The target was a bacterial nitroreductase. The site on it consisted of a long, proline-rich loop and nearby helices, with nonpolar patches bordered by lysine and arginine side chains.

Target sequence: MTSPNNFDNRLEARAELSVSAAVDQRFSARAFLETPVDPALLREILQQAGRAPSGGNVQPWNVIAVAGAPLADLKTRMAARVLKPDPQDLPGYAIYPPHLWEPHRSARFEIGEQLYGALGIARDNKPGRMQQFARNFAAFGAPLLLFVYIDKRMGPPQWSDVGMWLQTLMLLLKARGLDSCAQEAWSLFPHSVAQTTQPDDDWLLFCGVSIGYADPRAPENQFRSARLPLAQWARFVGC

Starting binder, a helical minibinder of 73 residues: NQEIENRLIDLIFLLFEIAFTDDDDAEKIKEAKKQFKEIVKMAKKQDVSEDIKQMIQYSYNFLSLLLEFENNS

Structure prediction before any mutation:
């Protein structure tokens, strides 16, 4: 029995989640189905994501989408470059400060152990952890990668604006039944990515975003990251 | 030389660990410096491929960047 067009109409009517539902349901998928992302849907979502706020309306985000044969070529290149990086593949920014402190250090450690625990990869299984790290550059099987750039002359407020845009994008993707994973690991290979994306000279690679439909049977998609209690990051004065 | 290449692969993943997924462990930076010095010593004793030269250059550049961050903190 084939699905009726009414089932497709829910997708075309842009089955909407409340903001709260999208926030609650969004997660970082680490295994994707091969099902392609509709190019018209992608463009619609990107256009809407441009409504994200920014200081002075500067809109400091720059985006390059890669799919199809160019993406397959990039994944093949990266399989080699993870083992033998090009000397120009150096990160353009530090992902973490050099001496991460509490509670941030423990939070980062715990999420990593949650992932590896879900995959059955012991902490001392170095080959297994290397293989899982390398899956970042296969986009976790996703059929679409979105590369996010910022002009290298921008400062901390503009980096914050890009973060607001990125979250807006991820919520919009979730509301339309898509899944995503933002991956700062791509910033380790800006030269190898540039061989595909050919960005402007002043653009600094911030991250890649794997986009597609999460594999619901994959164990690495079954956990959700914990959050710090409100009292640890919020205080109230006069309220 | 396969031994040098394997050691470079191990070093490069240690550098990725330090930069991306590792706890703030000064011992790992010290270990990376030690492994790099040993690899350079081995490479000076033989003719090494262009791939190996590139991996050595990459490892040097990356380690230098990590040390700059540590010295400035």
């Amino acid at each position: 029995m084939t699905s009726p067009n009414n089932f497709d109409n829910r997708l075309e009517a842009r089955a909407e989640l409340s903001v709260s539902a999208a926030v609650d349901q969004r997660f970082s998928a680490r295994a994707f189905l091969e099902t392609p992302v509709d190019p018209a849907l992608l463009r619609e979502i990107l256009q809407q994501a441009g409504r994200a706020p920014s200081g002075g309306n500067v809109q400091p985000w720059n985006v390059i989408a890669v799919a199809g044969a160019p993406l397959a070529d990039l994944k093949t290149r990266m399989a080699a470059r993870v083992l033998k990086p090009d000397p120009q593949d150096l990160p353009g920014y530090a992902i973490y400060p050099p001496h991460l402190w509490e509670p941030h250090r423990s939070a980062r450690f715990e999420i990593g152990e949650q992932l590896y625990g879900a995959l059955g990869i012991a902490r001392d299984n170095k080959p297994g952890r290397m293989q899982q790290f390398a899956r970042n550059f296969a986009a976790f099987g996703a059929p679409l990668l979105l590369f996010v750039y910022i002009d290298k002359r921008m400062g901390p407020p503009q980096w914050s604006d890009v973060g607001m845009w990125l979250q807006t994008l991820m919520l919009l993707l979730k509301a339309r039944g898509l899944d995503s994973c933002a991956q700062e690991a791509w910033s380790l290979f800006p030269h190898s990515v540039a061989q595909t994306t050919q960005p402007d000279d002043d653009w600094l690679l911030f991250c890649g975003v794997s986009i597609g439909y999460a594999d619901p049977r994959a164990p690495e998609n079954q956990f959700r990251s914990a959050r710090l209690p409100l009292a640890q990051w919020a205080r109230f004065v006069g309220c | 030389n396969q031994e040098i290449e394997n050691r470079l692969i191990d070093l490069i993943f240690l550098l990725f660990e330090i930069a991306f997924t590792d706890d703030d462990d000064a011992e790992k930076i010290k270990e990376a410096k030690k492994q790099f010095k040993e690899i350079v010593k081995m490479a000076k004793k033989q003719d090494v491929s262009e791939d190996i030269k590139q991996m050595i250059q990459y490892s040097y550049n990356f380690l230098s960047l990590l040390l700059e961050f540590e010295n400035n903190s």

All structures and binding effects here were computed rather than measured, so they may be mistaken.

In the starting model, the binder's first helix laid F13, F16 and F20 around target F133, while its third helix followed the target loop from K84 to A94. Below, every residue numbered above 73 is the target's, and the rest are the binder's. Each mutant was made from and compared with the best design up to that point, called the reference.

## Mutant 1: F62M

The complex with the binder bearing F62M was predicted to be much tighter than the starting one. On the third helix, phenylalanine and methionine both rested against target L90 and P91, so the slimmer, more flexible side chain may simply have fitted them better.

Elsewhere, binder D23 gained a salt bridge to target R105, E70 gained a hydrogen bond to H99, F16 traded L188 for V82, and Y58 lost its contacts with D89. That spread suggested the whole binder had settled a little differently. This mutant became the reference.

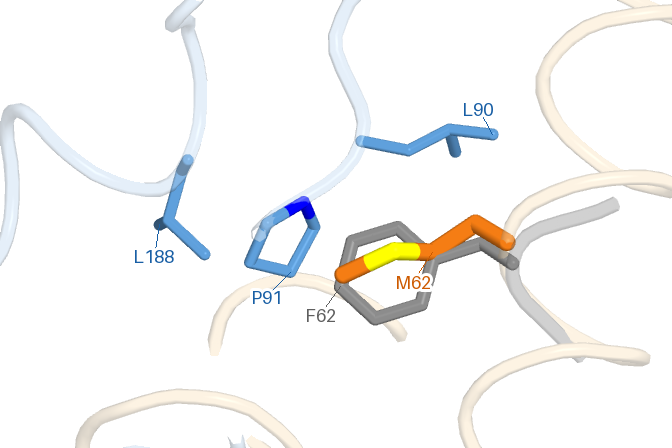
F62M beside target L90, P91 and L188, with the old side chain gray, the new one orange and target residues blue. In every panel, a dashed line is a polar contact in that particular model; some don't hold up in repeat predictions, and the text doesn't count them.

## Mutant 2: D23L

For this binder, D23L was binding-neutral in the prediction. The aspartate, in the loop after the first helix, had formed a salt bridge with target R105, whereas leucine only grazed the stretch from Y96 to H99. Neighboring binder D24 took over the bridge and also met H99, which may have covered the loss. The replacement was not kept.

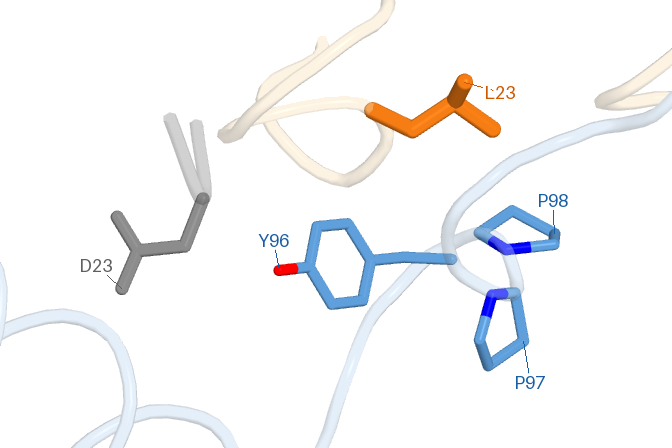
D23L near target Y96, P97 and P98, with the old binder laid onto the new pose.

## Mutant 3: F20M, D25T and F69W

Together, F20M, D25T and F69W strengthened predicted binding to the target. On the first helix, M20 kept the phenylalanine's contacts with target I95 and A185 but exchanged F133 for L188. On the second, T25 hydrogen-bonded to the backbone of target P98, a residue the aspartate had hardly reached. On the third, the larger ring of W69 added target P91 to the existing contacts with Y93 and A94.

Any of these could have helped, and none was tested alone. All three went into the new reference.

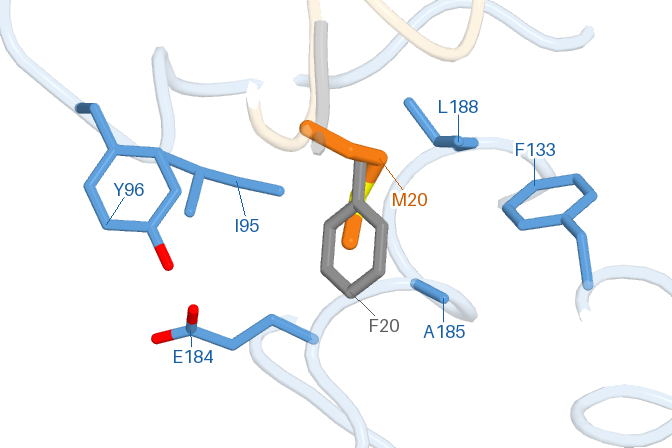
F20M among target I95, Y96, F133, E184, A185 and L188.

## Mutant 4: D23F

The modeled complex suggested that D23F did not change binding relative to the reference. The salt bridge to target R105 disappeared, and the phenylalanine only brushed that residue. An aromatic ring can stack against arginine, but so light a contact gave little sign of it. The reference kept its aspartate.

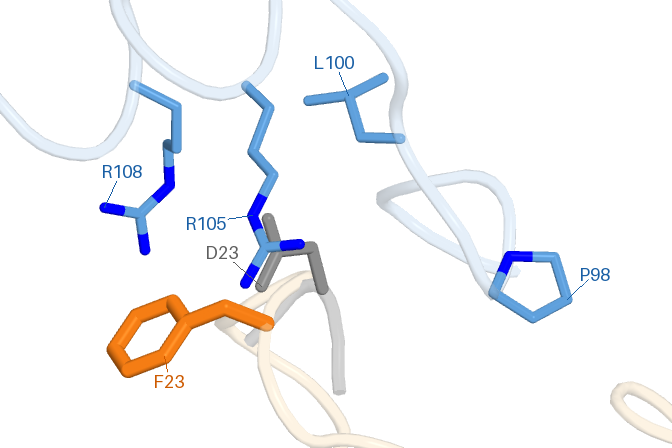
D23F near target P98, L100, R105 and R108.

## Mutant 5: E5L, D51N and Q54D

Introducing E5L, D51N and Q54D brought a decline in predicted binding. Binder E5 on the first helix and D51 on the third had both formed salt bridges with target K84. Afterward, L5 had no lasting target contact and N51 scarcely met the lysine, while D54 lay against target P87 as the glutamine had.

Removing both negative partners of K84 was the most plausible cause, although the three effects could not be separated. The set was dropped.

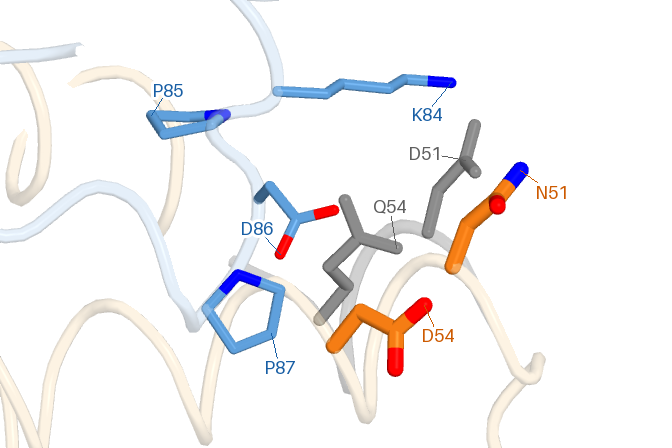
Q54D and D51N alongside target K84, P85, D86 and P87.

## Mutant 6: D23L

Judged against the reference, which now included the replacements from mutant 3, the D23L variant's modeled hold was neither firmer nor looser. This time leucine leaned on target R105 in place of the salt bridge. Arginine has a hydrocarbon stem that can accept such packing, but the exchange brought no evident advantage and was not retained.

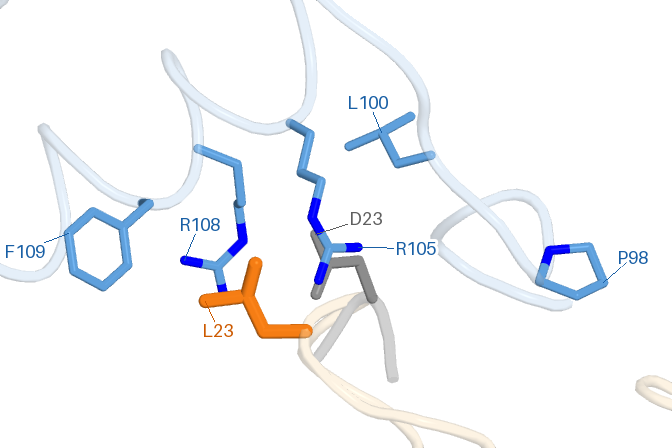
D23L with target P98, L100, R105, R108 and F109.

## Mutant 7: W69D

The binder bearing W69D was predicted to form a looser complex than the reference. Tryptophan had covered target P91, Y93 and A94, while aspartate made only glancing contact with A94 and P98. Binder T25 also lost its hydrogen bond to the P98 backbone, though D22 gained one to the L100 backbone.

A short, charged side chain probably left too much of this part of the loop uncovered. W69 stayed.

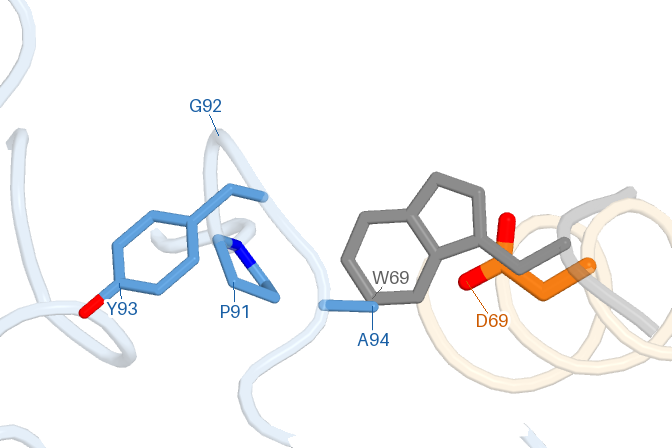
W69D beside target P91, G92, Y93 and A94.

## Mutant 8: D51E

D51E came out as neutral for computed binding. Glutamate preserved both the packing and the salt bridge with target K84, so the lysine apparently accommodated an acid of either length. New contacts elsewhere, binder E5 resting on K84 and D22 bonding to the L100 backbone, did not shift the result. The reference was unchanged.

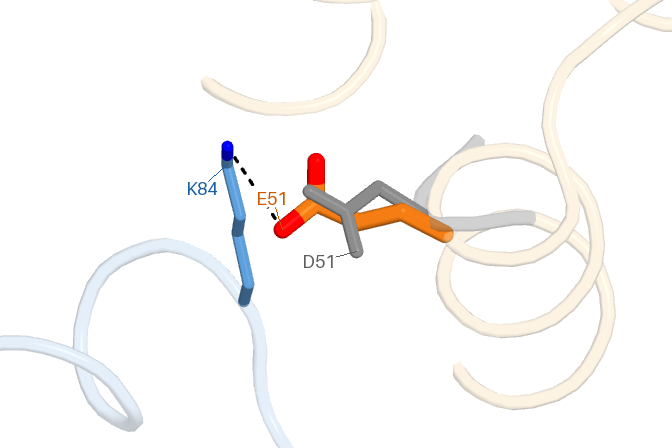
D51E next to target K84.

## Mutant 9: T21D, D22L and D23L

The combination of T21D, D22L and D23L left predicted binding where it was. At the end of the first helix, position 21 stayed on the fringe of target Y96 and R108. In the loop, L22 settled against Y96, where aspartate had only skimmed P98 and R108, and L23 lay against R105 and F109.

The salt bridge to R105 again passed to binder D24. The added nonpolar contact yielded no net gain, and none of the three was carried forward.

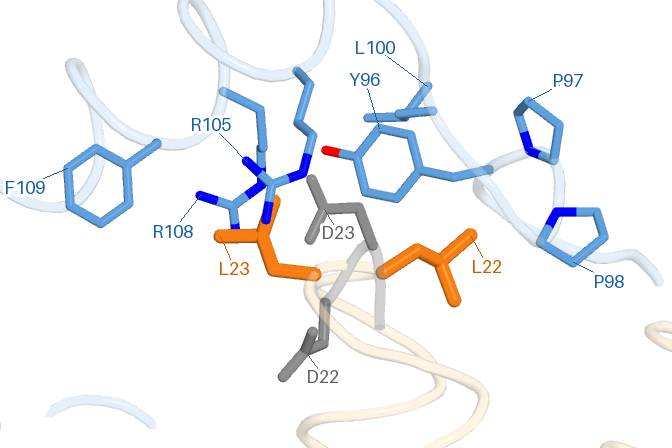
D22L and D23L facing target Y96, P97, P98, L100, R105, R108 and F109.

## Mutant 10: Q54A

According to the model, Q54A made no real difference to binding. Alanine at this third-helix position still touched target P87, suggesting that the contact needed only the part of the side chain closest to the backbone. Glutamine remained in the reference.

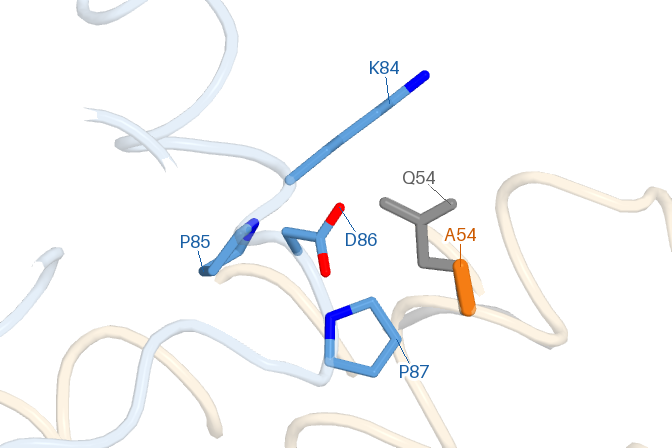
Q54A near target K84, P85, D86 and P87.

## Mutant 11: W69R

Putting in W69R produced no shift in expected binding. Arginine still lay against target Y93 and A94, and although it gave up tryptophan's packing on P91, it hydrogen-bonded to the backbones of P91 and Y93.

Set beside W69D, this implied that an aromatic ring was not essential. Arginine is long enough to span the patch and can donate hydrogen bonds to exposed carbonyls, and aspartate offers neither feature. Tryptophan was retained.

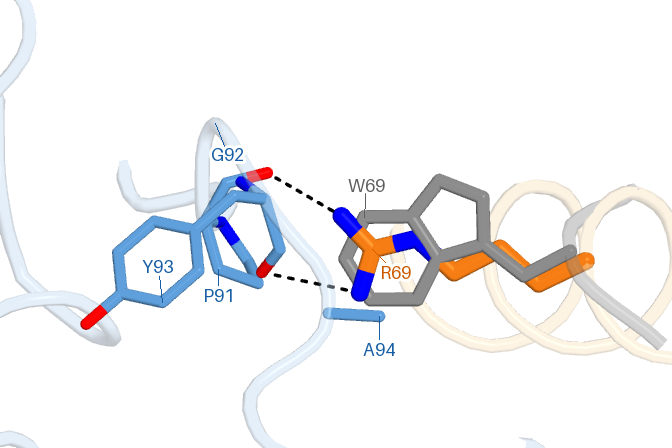
W69R along target P91, G92, Y93 and A94.

## Mutant 12: L65I

The L65I variant's predicted grip on the target matched that of the reference. Leucine on the third helix had contacted target P91, while isoleucine met the adjacent L90, as binder Y58 now did too. One nonpolar contact seemed to serve as well as the other, and the replacement was not adopted.

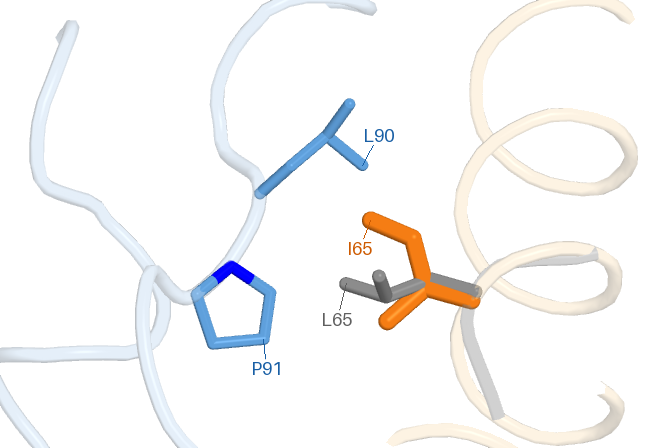
L65I beside target L90 and P91.

## Mutant 13: D22G

With D22G in the binder, the complex was predicted to be tighter than with the reference. Aspartate had made only marginal contact with target P98 and R108. Glycine instead formed backbone-to-backbone hydrogen bonds with H99 and L100. Binder D23 also gained a salt bridge to R108 and E70 packed against H99, while T25 lost its bond to the P98 backbone.

Glycine can adopt backbone angles that are strained for other residues, which may have let the binder's loop line up with the target's. Shedding a poorly paired charge could also have helped. This mutant became the reference.

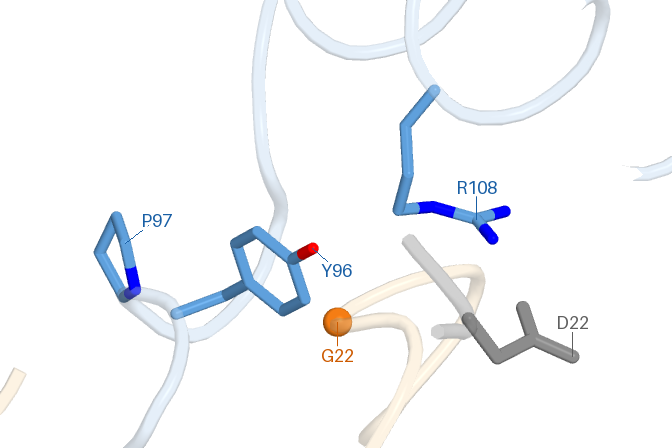
D22G near target Y96, P97 and R108.

## Mutant 14: F16Y

In this binder, F16Y neither helped nor hindered modeled binding. The ring, on the first helix, stayed against target F133, L188 and F189, but exchanged P85 for V82 and added a hydrogen bond to the V82 backbone. Binder F13 meanwhile left R129 and picked up V82, L83 and F133.

The new bond may only have repaid the cost of taking a hydroxyl out of water. Phenylalanine was kept.

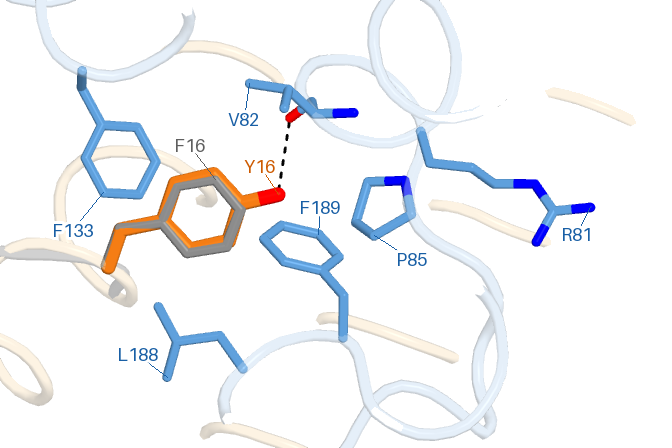
F16Y among target R81, V82, P85, F133, L188 and F189.

## Mutant 15: E70K

E70K left computed binding essentially unchanged. Glutamate, near the end of the third helix, had hydrogen-bonded to target H99 and rested against it, whereas lysine just grazed P98. The bonds from binder T21 to R108 and G22 to H99 were lost too, while T25 regained P98 and F13 reached F133.

The contacts did not clearly explain why these losses were tolerated. The replacement was set aside.

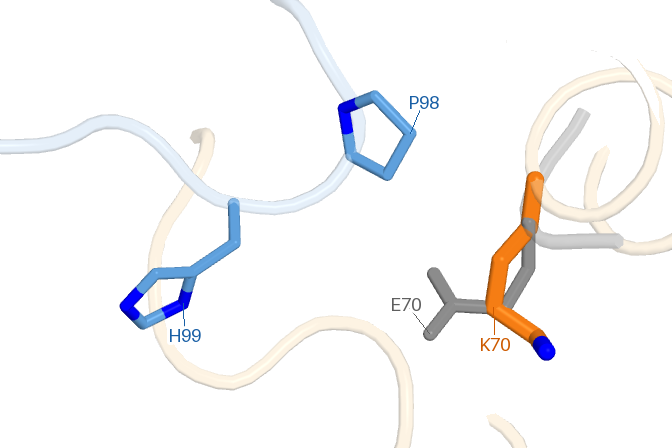
E70K near target P98 and H99.

## Mutant 16: F13M

The modeled complex indicated that F13M bound about as well as the reference. Phenylalanine on the first helix had touched target R129 and M130, and methionine kept only M130. The R129 contact therefore seemed to contribute little, and the reference stood.

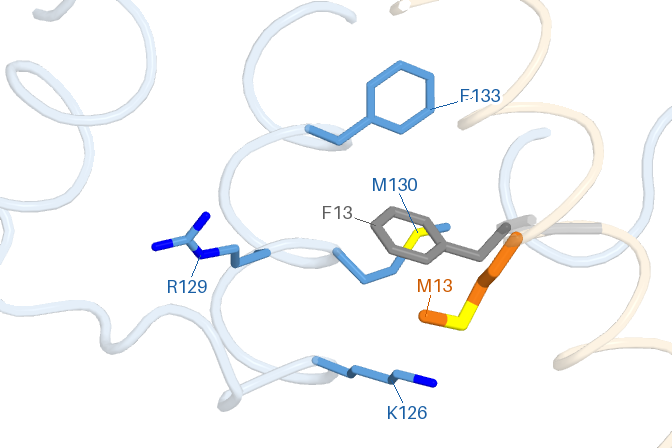
F13M beside target K126, R129, M130 and F133.

## The best design and what the target favored

The best design was mutant 13, which carried F20M, D22G, D25T, F62M and F69W. It was predicted to bind far better than the starting binder, and its interface was modeled with confidence.

Final sequence: NQEIENRLIDLIFLLFEIAMTGDDTAEKIKEAKKQFKEIVKMAKKQDVSEDIKQMIQYSYNMLSLLLEWENNS

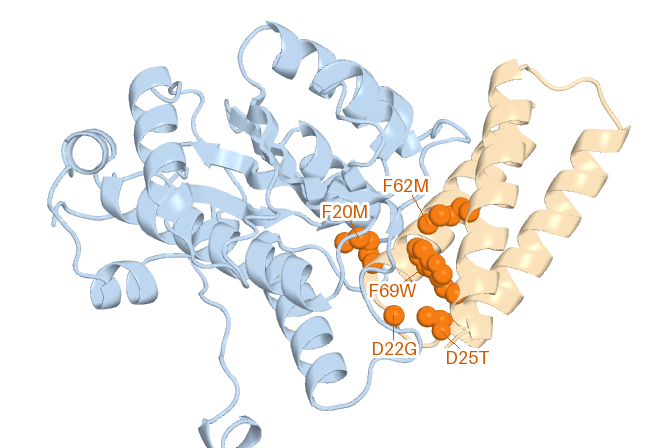
The final complex, with the target pale blue, the binder pale orange and side chains that differ from the start as orange spheres.

The predictions favored a binder that covered the target's proline-rich loop with well-fitted, mostly nonpolar side chains. Against target L90 and P91, methionine at binder position 62 was strongly preferred to phenylalanine, while either leucine or isoleucine served at 65. Position 69 did best with a large side chain reaching across P91 to A94, either tryptophan or arginine. On the first helix, the favored designs had an aromatic ring at 16 against F133, L188 and F189, a nonpolar residue at 13 against M130, and methionine at 20 against I95, A185 and L188, though M20 was never assessed alone.

Around that core, the models favored acids at binder positions 5 and 51 near target K84, and glycine at 22 for backbone pairing with H99 and L100. They argued against aspartate at 69, and against removing both K84 partners while adding an acid at 54. Nonpolar replacements at 23 were tolerated but offered no predicted gain.